A minibinder against a Pseudomonadaceae FecR domain protein

A lysine, the only one in the sequence shown, lay in a strand near the C-terminus of the target, a FecR protein domain-containing protein from Pseudomonadaceae. Every structure and effect described here was computed, and none was measured.

Target sequence: MACLRDLFRLAVAGLCLWPVALVAQPLPDPAGYISRVSGEALVTSRGITSELLPGQAVIEGMTLHSGPGGGLAVIFEDGTVMSFGPDSELHLERYRFTPAIGAFALEARFERGTLSIESGAITRLDPDAINLRTPDARVRVRAGHALLKVSR

Starting binder, 90 residues: MLLLKFEDGGKTAKVYLEKENGRPFKSLILTMGDDVIVIIAPANISVEEIKEDLEEAVDFLSDDVGREFAKKFVKKFIEFLEENKEEFEQ

Backbone model:
Amino acid sequence: MACLRDLFRLAVAGLCLWPVALVAQPLPDPAGYISRVSGEALVTSRGITSELLPGQAVIEGMTLHSGPGGGLAVIFEDGTVMSFGPDSELHLERYRFTPAIGAFALEARFERGTLSIESGAITRLDPDAINLRTPDARVRVRAGHALLKVSR
Amino acid sequence: MLLLKFEDGGKTAKVYLEKENGRPFKSLILTMGDDVIVIIAPANISVEEIKEDLEEAVDFLSDDVGREFAKKFVKKFIEFLEENKEEFEQ
Repeated sequence: MACLRDLFRLAVAGLCLWPVALVAQPLPDPAGYISRVSGEALVTSRGITSELLPGQAVIEGMTLHSGPGGGLAVIFEDGTVMSFGPDSELHLERYRFTPAIGAFALEARFERGTLSIESGAITRLDPDAINLRTPDARVRVRAGHALLKVSR
Repeated sequence: MLLLKFEDGGKTAKVYLEKENGRPFKSLILTMGDDVIVIIAPANISVEEIKEDLEEAVDFLSDDVGREFAKKFVKKFIEFLEENKEEFEQ
């Protein structure tokens, strides 16, 4: 347990950094970036839906959406690539890639469509890190390419 | 349950069927070295519908060499399903 003096030092440092961060607010650390968009692709974040663009940052809590005849791809920080076919919907629940402290996770809910995953460094460092939920099943991606089709 | 094992050019591929009592879905798991295709489908899915899903899934593979092996394997598996259609759709 840290002593009370250490907690006070952390609080003071946080207060000093907090006002500076508010004035020059840094962007959230992205999990990855959109590398390809074809046809209609949308992102929903905090209840707001907008057009998804190549180069756009992907963060936790976003829902990615491809329309009929559409598609998109995401490249994550660890080199994992997700590619979506038409009529696909994925909600990114959690992404952690912090080798220094051994924190690894890619957790997502895949509601429908076609999803290709080419796993990157995250599964080499933690083979259990990539976990997908579908309406009726859970899928763990251990290594290599995984293609998932939810046929509804 | 292992449905099919396919070997070509030193590469091995396998198909597993997973279905559970009381679930409205079945899962086909195709392994090809480090590559995996998972199809989660309604329990009443037809062989024709699975064929379409498999052909679409193979088109998403990024590796041209691995894609050619996957095409041969999927073609063989579709032939197996057509020959065993009644058992699969049961």

Each variant was built on the best design so far, called the template, and compared with it. All mutations were in the binder. The starting design, which the model could not place reliably on the target, was the first template.

The variant with p.Arg23Tyr in strand 3, p.Asp35Phe and p.Ala41Tyr in strand 4, and p.Asp53Glu in helix 1 was predicted to bind less avidly than the template. Despite the added aromatic surface, its placement remained uncertain, so no contact could explain the decline.

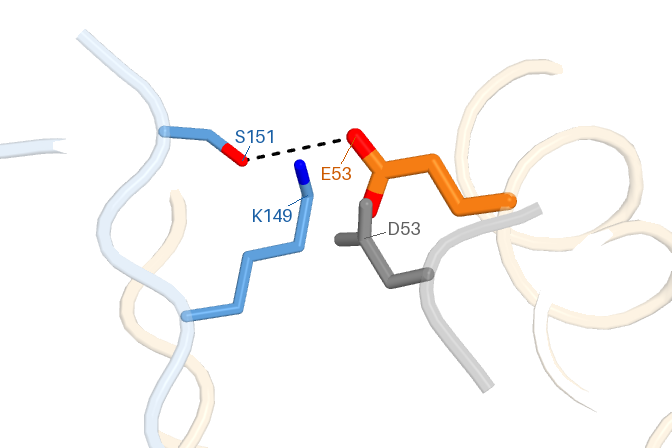
The p.Asp53Glu mutation with target Lys149 and Ser151, showing the old side chain in gray, the new one in orange and target residues in blue. These views use one predicted model apiece and draw its polar contacts as dashes; the description keeps to bonds found in a majority of the models.

In the predictions, p.Phe25Leu in strand 3, p.Asp35Gln in strand 4 and p.Glu56Leu in helix 1 together appeared to compromise binding. They removed an aromatic ring and two negative charges without settling the binder anywhere, and were dropped.

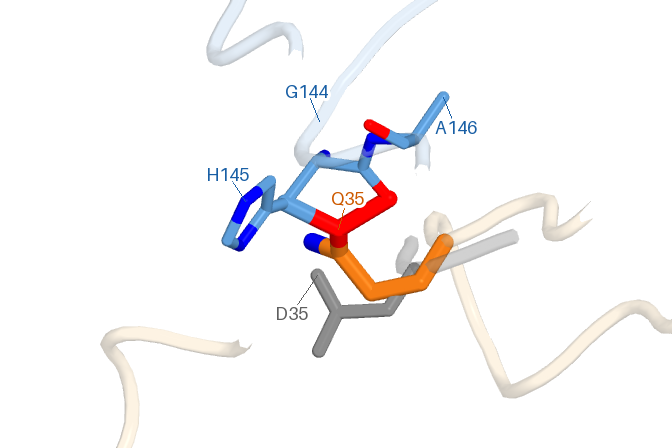
The p.Asp35Gln mutation with target Gly144, His145 and Ala146.

Combining p.Pro24Lys, p.Lys26Leu and p.Thr31Pro in strand 3 with p.Val65Ala in helix 2 seemed to leave predicted affinity about the same. Neither version had a dependable interface, so this said little about tolerance for proline in the strand. The template stayed.

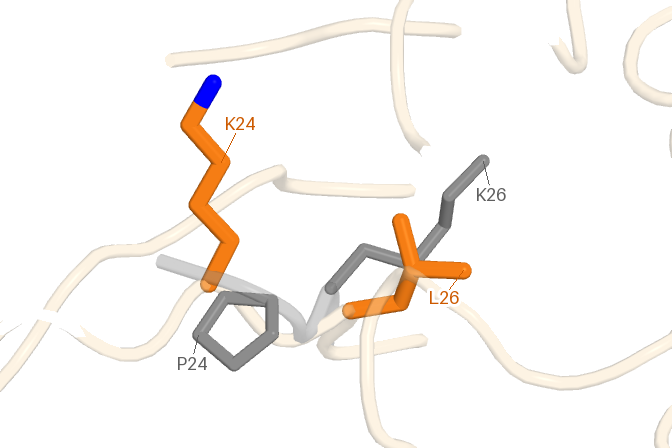
The p.Pro24Lys and p.Lys26Leu mutations, with no target residue near enough to draw.

The model suggested that p.Ile40Pro in strand 4, p.Ile45Leu in the following loop, and p.Glu56Ile and p.Ala57Thr in helix 1 left affinity lower than before. Proline lacks the amide hydrogen used in strand pairing, a possible liability, but the complex was too uncertain to confirm it.

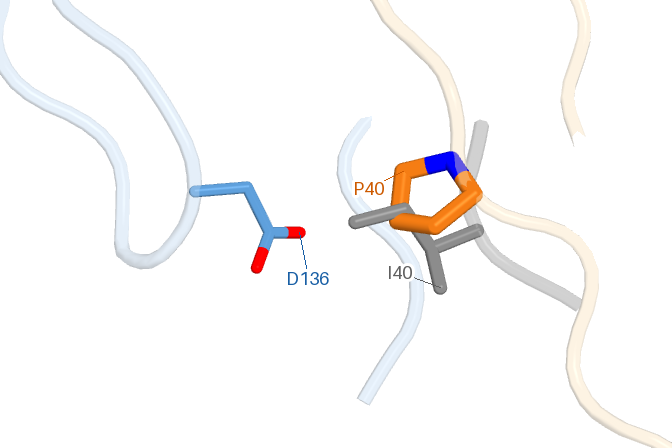
The p.Ile40Pro mutation with target Asp136, the old binder superposed on the new pose.

The set of p.Asp35Asn and p.Pro42Thr in strand 4 and p.Glu56Arg in helix 1 was predicted to hurt binding. It made the binder more positive, yet produced no trustworthy contacts from which to infer a cause.

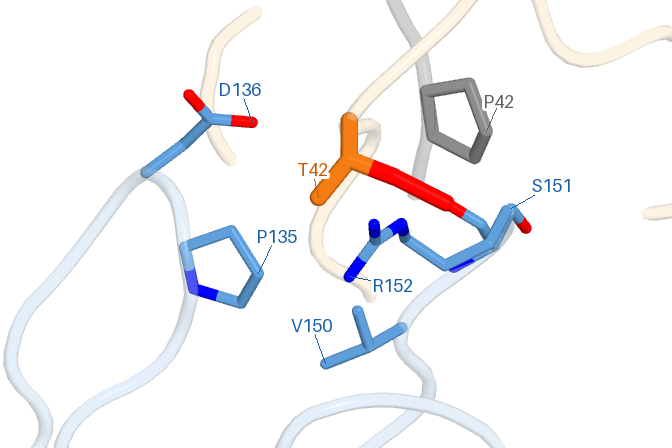
The p.Pro42Thr mutation with target Pro135, Asp136 and Arg152, the old binder superposed on the new pose.

With p.Val36Trp, p.Ile39Trp and p.Ile40Thr in strand 4 and p.Ala57Leu in helix 1, the binder was expected to be less able to bind. The bulky tryptophans may have been hard to accommodate, though the binding geometry remained unresolved.

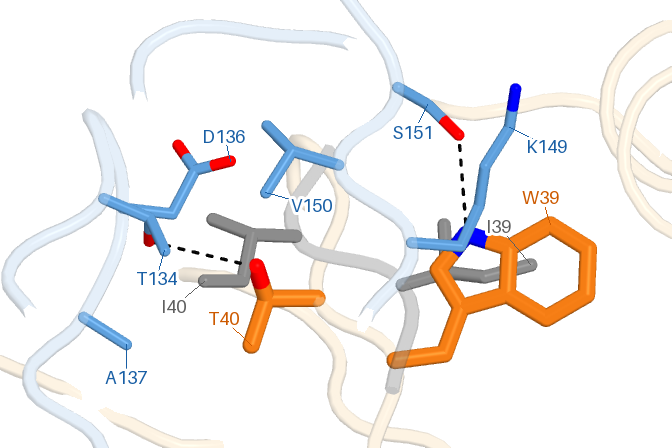
The p.Ile40Thr and p.Ile39Trp mutations with target Thr134, Ala137 and Lys149, the old binder superposed on the new pose.

The variant pairing p.Ile40Glu and p.Ala41Leu in strand 4 was predicted to bind less avidly than the template. It put a charge in place of a hydrophobic, strand-favoring side chain, but again no reliable contacts explained the result.

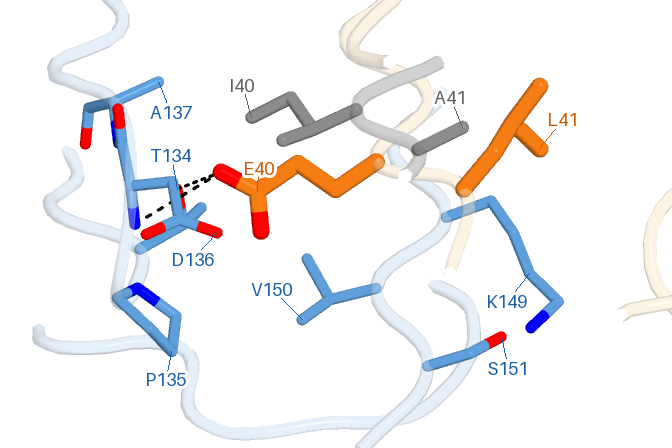
The p.Ile40Glu and p.Ala41Leu mutations with target Thr134, Ala137 and Val150.

As modelled, p.Glu56Gly and p.Phe60Asn in helix 1, with p.Leu61Ile just beyond it, appeared to compromise binding. Glycine tends to destabilize helices and asparagine offers little nonpolar surface, but without a credible complex these were only possible causes. The starting design remained the template.

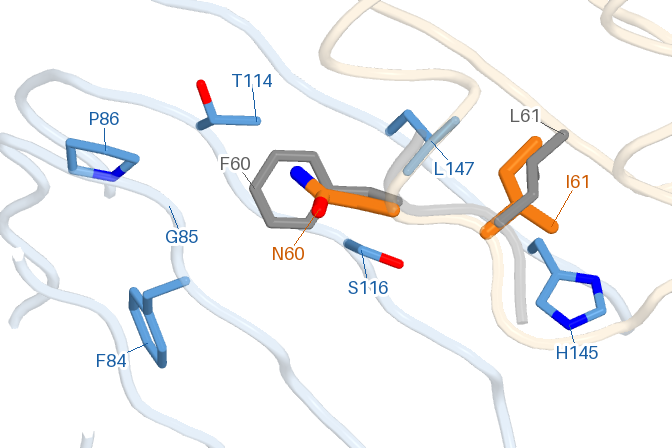
The p.Phe60Asn and p.Leu61Ile mutations with target Gly85, Thr114 and Leu147.

Together, p.Val15Ala in strand 2, p.Ser27Leu in strand 3, and p.Ile37Met and p.Ile39Tyr in strand 4 seemed to enhance predicted affinity. A well-defined complex emerged, with binder strand 4 hydrogen-bonded alongside the target's C-terminal strand. Binder Met37 rested against target Leu147, and binder Tyr39 against target Lys149, while the other two new residues made no lasting target contact. Flexible methionine can mold around a leucine, and a tyrosine ring can cover a lysine's hydrocarbon stem. That chemistry may have helped, although no mutation was isolated. All four entered the template.

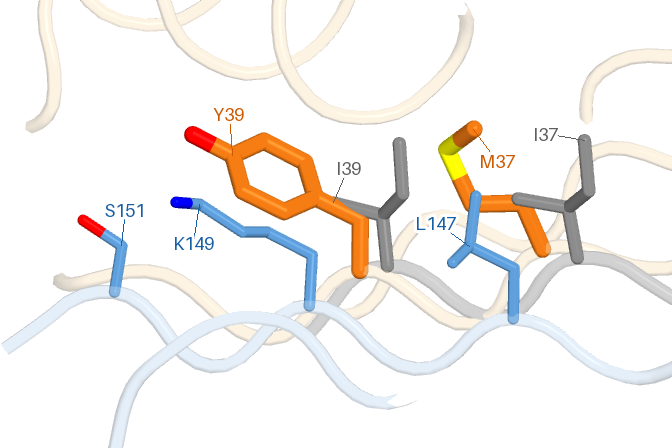
The p.Ile39Tyr and p.Ile37Met mutations with target Leu147, Lys149 and Ser151.

The model suggested that p.Met37Glu in strand 4, with the loop mutations p.Ile45Val and p.Leu61Ile, left affinity far lower than before. The complex lost its definition. Binder Met37 and Leu61 had both lain against target Leu147, whereas binder Ile45 had only grazed target Ser151. A carboxylate beside that leucine was a plausible cause, though reshaping residue 61 may also have mattered. The template was retained.

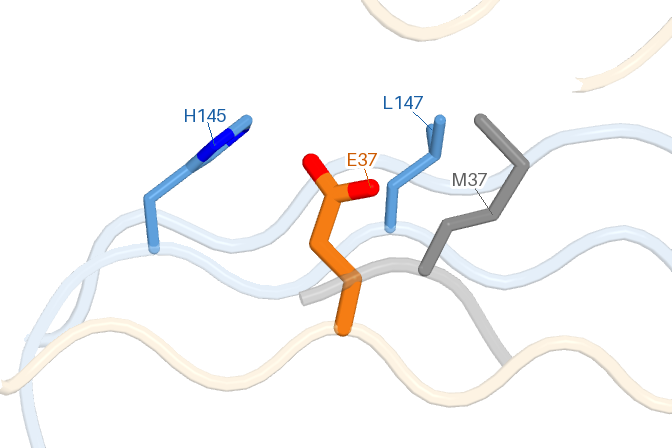
The p.Met37Glu mutation with target His145 and Leu147.

The combination of p.Tyr39Phe and p.Ile40Ala in strand 4, p.Ala57Lys in helix 1 and p.Leu61Gln in the adjoining loop was predicted to hurt binding severely. The binder no longer had a clear placement. Its Ile40 had contacted target Thr134 and formed backbone hydrogen bonds with target Lys149 and Ser151, and alanine may have supported that pairing poorly. The mutations also removed the hydroxyl of binder Tyr39 and put polar groups at positions that had bordered target Leu147. Their effects could not be separated, and none was kept.

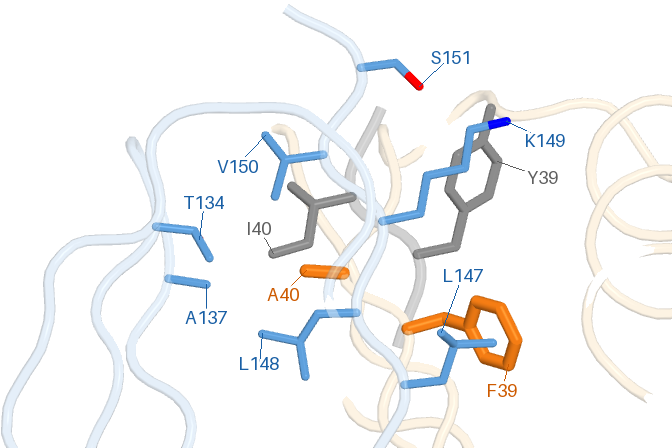
The p.Ile40Ala and p.Tyr39Phe mutations with target Thr134, Ala137 and Lys149.

With p.Val38Ala in strand 4 and p.Asp53Val and p.Glu56Asp in helix 1, the binder was expected to be much less able to bind. Its placement again became unreliable. Binder Val38 had nestled against target Val139 and Leu148 while pairing through its backbone with target Leu147 and Lys149. Binder Asp53 and Glu56 had both formed salt bridges to that lysine, and Asp53 had also hydrogen-bonded to target Ser151. Trimming a hydrophobic anchor, removing one acid and shortening the other could each have contributed. The variant was discarded.

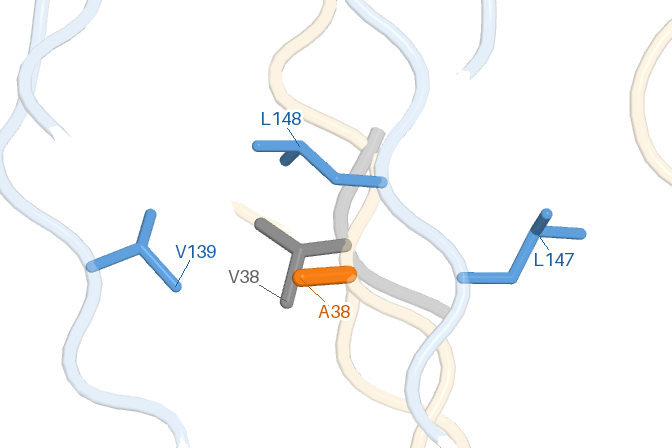
The p.Val38Ala mutation with target Val139, Leu147 and Leu148.

The variant with p.Asp35Val in strand 4 and p.Gln90Asn at the C-terminus was predicted to bind far more avidly than the template, and replaced it. Binder Asp35 had only brushed target His145, whereas valine leaned on target Leu147. Residue 90 had no persistent target contact in either form, making the valine the likelier, though unproven, contributor. Its compact, nonpolar side chain probably suited the leucine. Phenylalanine, glutamine and asparagine here had all appeared in poorer variants of the starting design, so removing the charge was no guarantee of improvement.

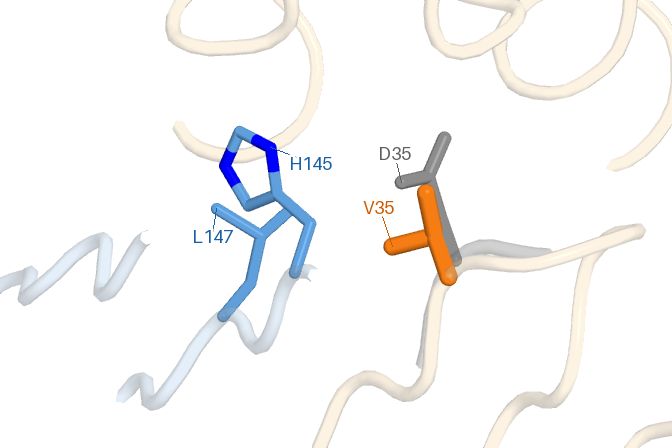
The p.Asp35Val mutation with target His145 and Leu147.

In the predictions, p.Lys19Glu in strand 2, p.Val38Ile in strand 4, and p.Glu49Lys and p.Ile50Val in helix 1 together appeared to boost binding. Binder Ile38 kept the valine's backbone pairing and its contacts with target Val139 and Leu148, perhaps filling the space better. Binder Lys49 came into slight contact with target Ser151, and the unchanged binder Ala57 settled against target Leu147. Residues 19 and 50 had no stable target contacts. All four mutations were carried forward.

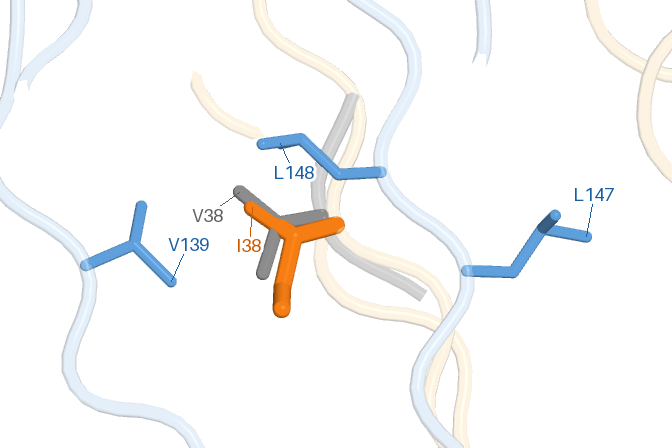
The p.Val38Ile mutation with target Val139, Leu147 and Leu148.

Combining p.Lys26Leu in strand 3 with p.Gly66Gln and p.Lys85Arg in helix 2 seemed to enhance predicted affinity, and this variant became the template. None of these positions consistently touched the target before or after, so any effect was presumably indirect. Binder Ala57 gained contact with target Lys149, and binder Phe60 with target Leu147. Meanwhile, binder Ile38, Tyr39 and Ile40 lost contact with target Val139, Ser151 and Val150, respectively. The helix may have seated more closely, but the contacts did not show why.

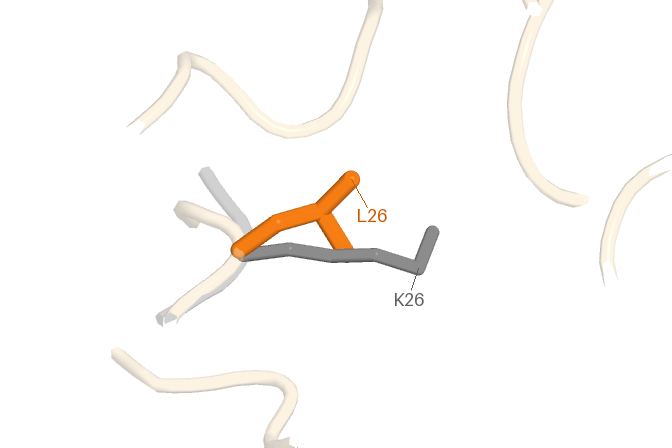
The p.Lys26Leu mutation, with no target residue near enough to draw.

That variant was the best overall, with a confidently modelled interface and far better predicted binding than the start.

Final sequence: MLLLKFEDGGKTAKAYLEEENGRPFLLLILTMGDVVMIYIAPANISVEKVKEDLEEAVDFLSDDVQREFAKKFVKKFIEFLEENREEFEN

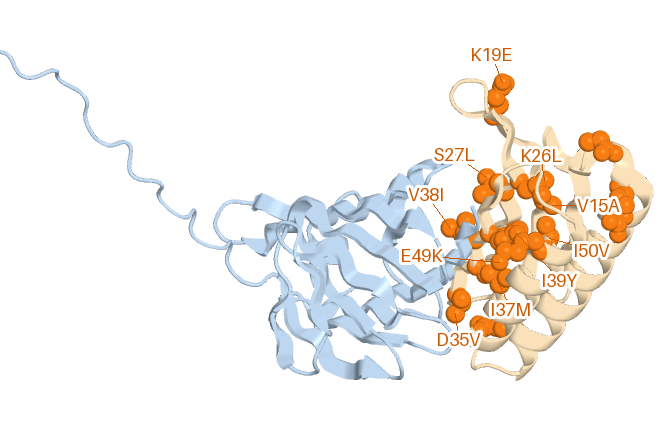
The final complex, with the target in pale blue, the binder in pale orange and side chains that differ from the start as orange spheres.

The predictions favored a binder strand paired with the target's C-terminal strand, with the backbone of binder Val36, Ile38 and Ile40 hydrogen-bonded along target His145, Leu147, Lys149 and Ser151. Branched hydrophobic side chains suited binder positions 38 and 40, which met target Leu148, with Ile40 also reaching target Ala137. Binder Phe25 covered target Asp136 and Ala137, and binder Pro42 met target Arg152.

Around target Leu147, the predictions favored nonpolar cover from binder Met37, Phe60 and Leu61, with Val35 finally resting on nearby target His145. At target Lys149, they favored binder Tyr39 and Ala57 against the side chain and the acids Asp53 and Glu56 close by, the former hydrogen-bonding to target Ser151 and the latter forming a salt bridge.

They disfavored variants that put charged or polar groups beside target Leu147, shrank binder residue 38 or 40, or altered those acids. Because mutations always came in groups, these preferences were inferences about combinations, and no single substitution was shown to be responsible.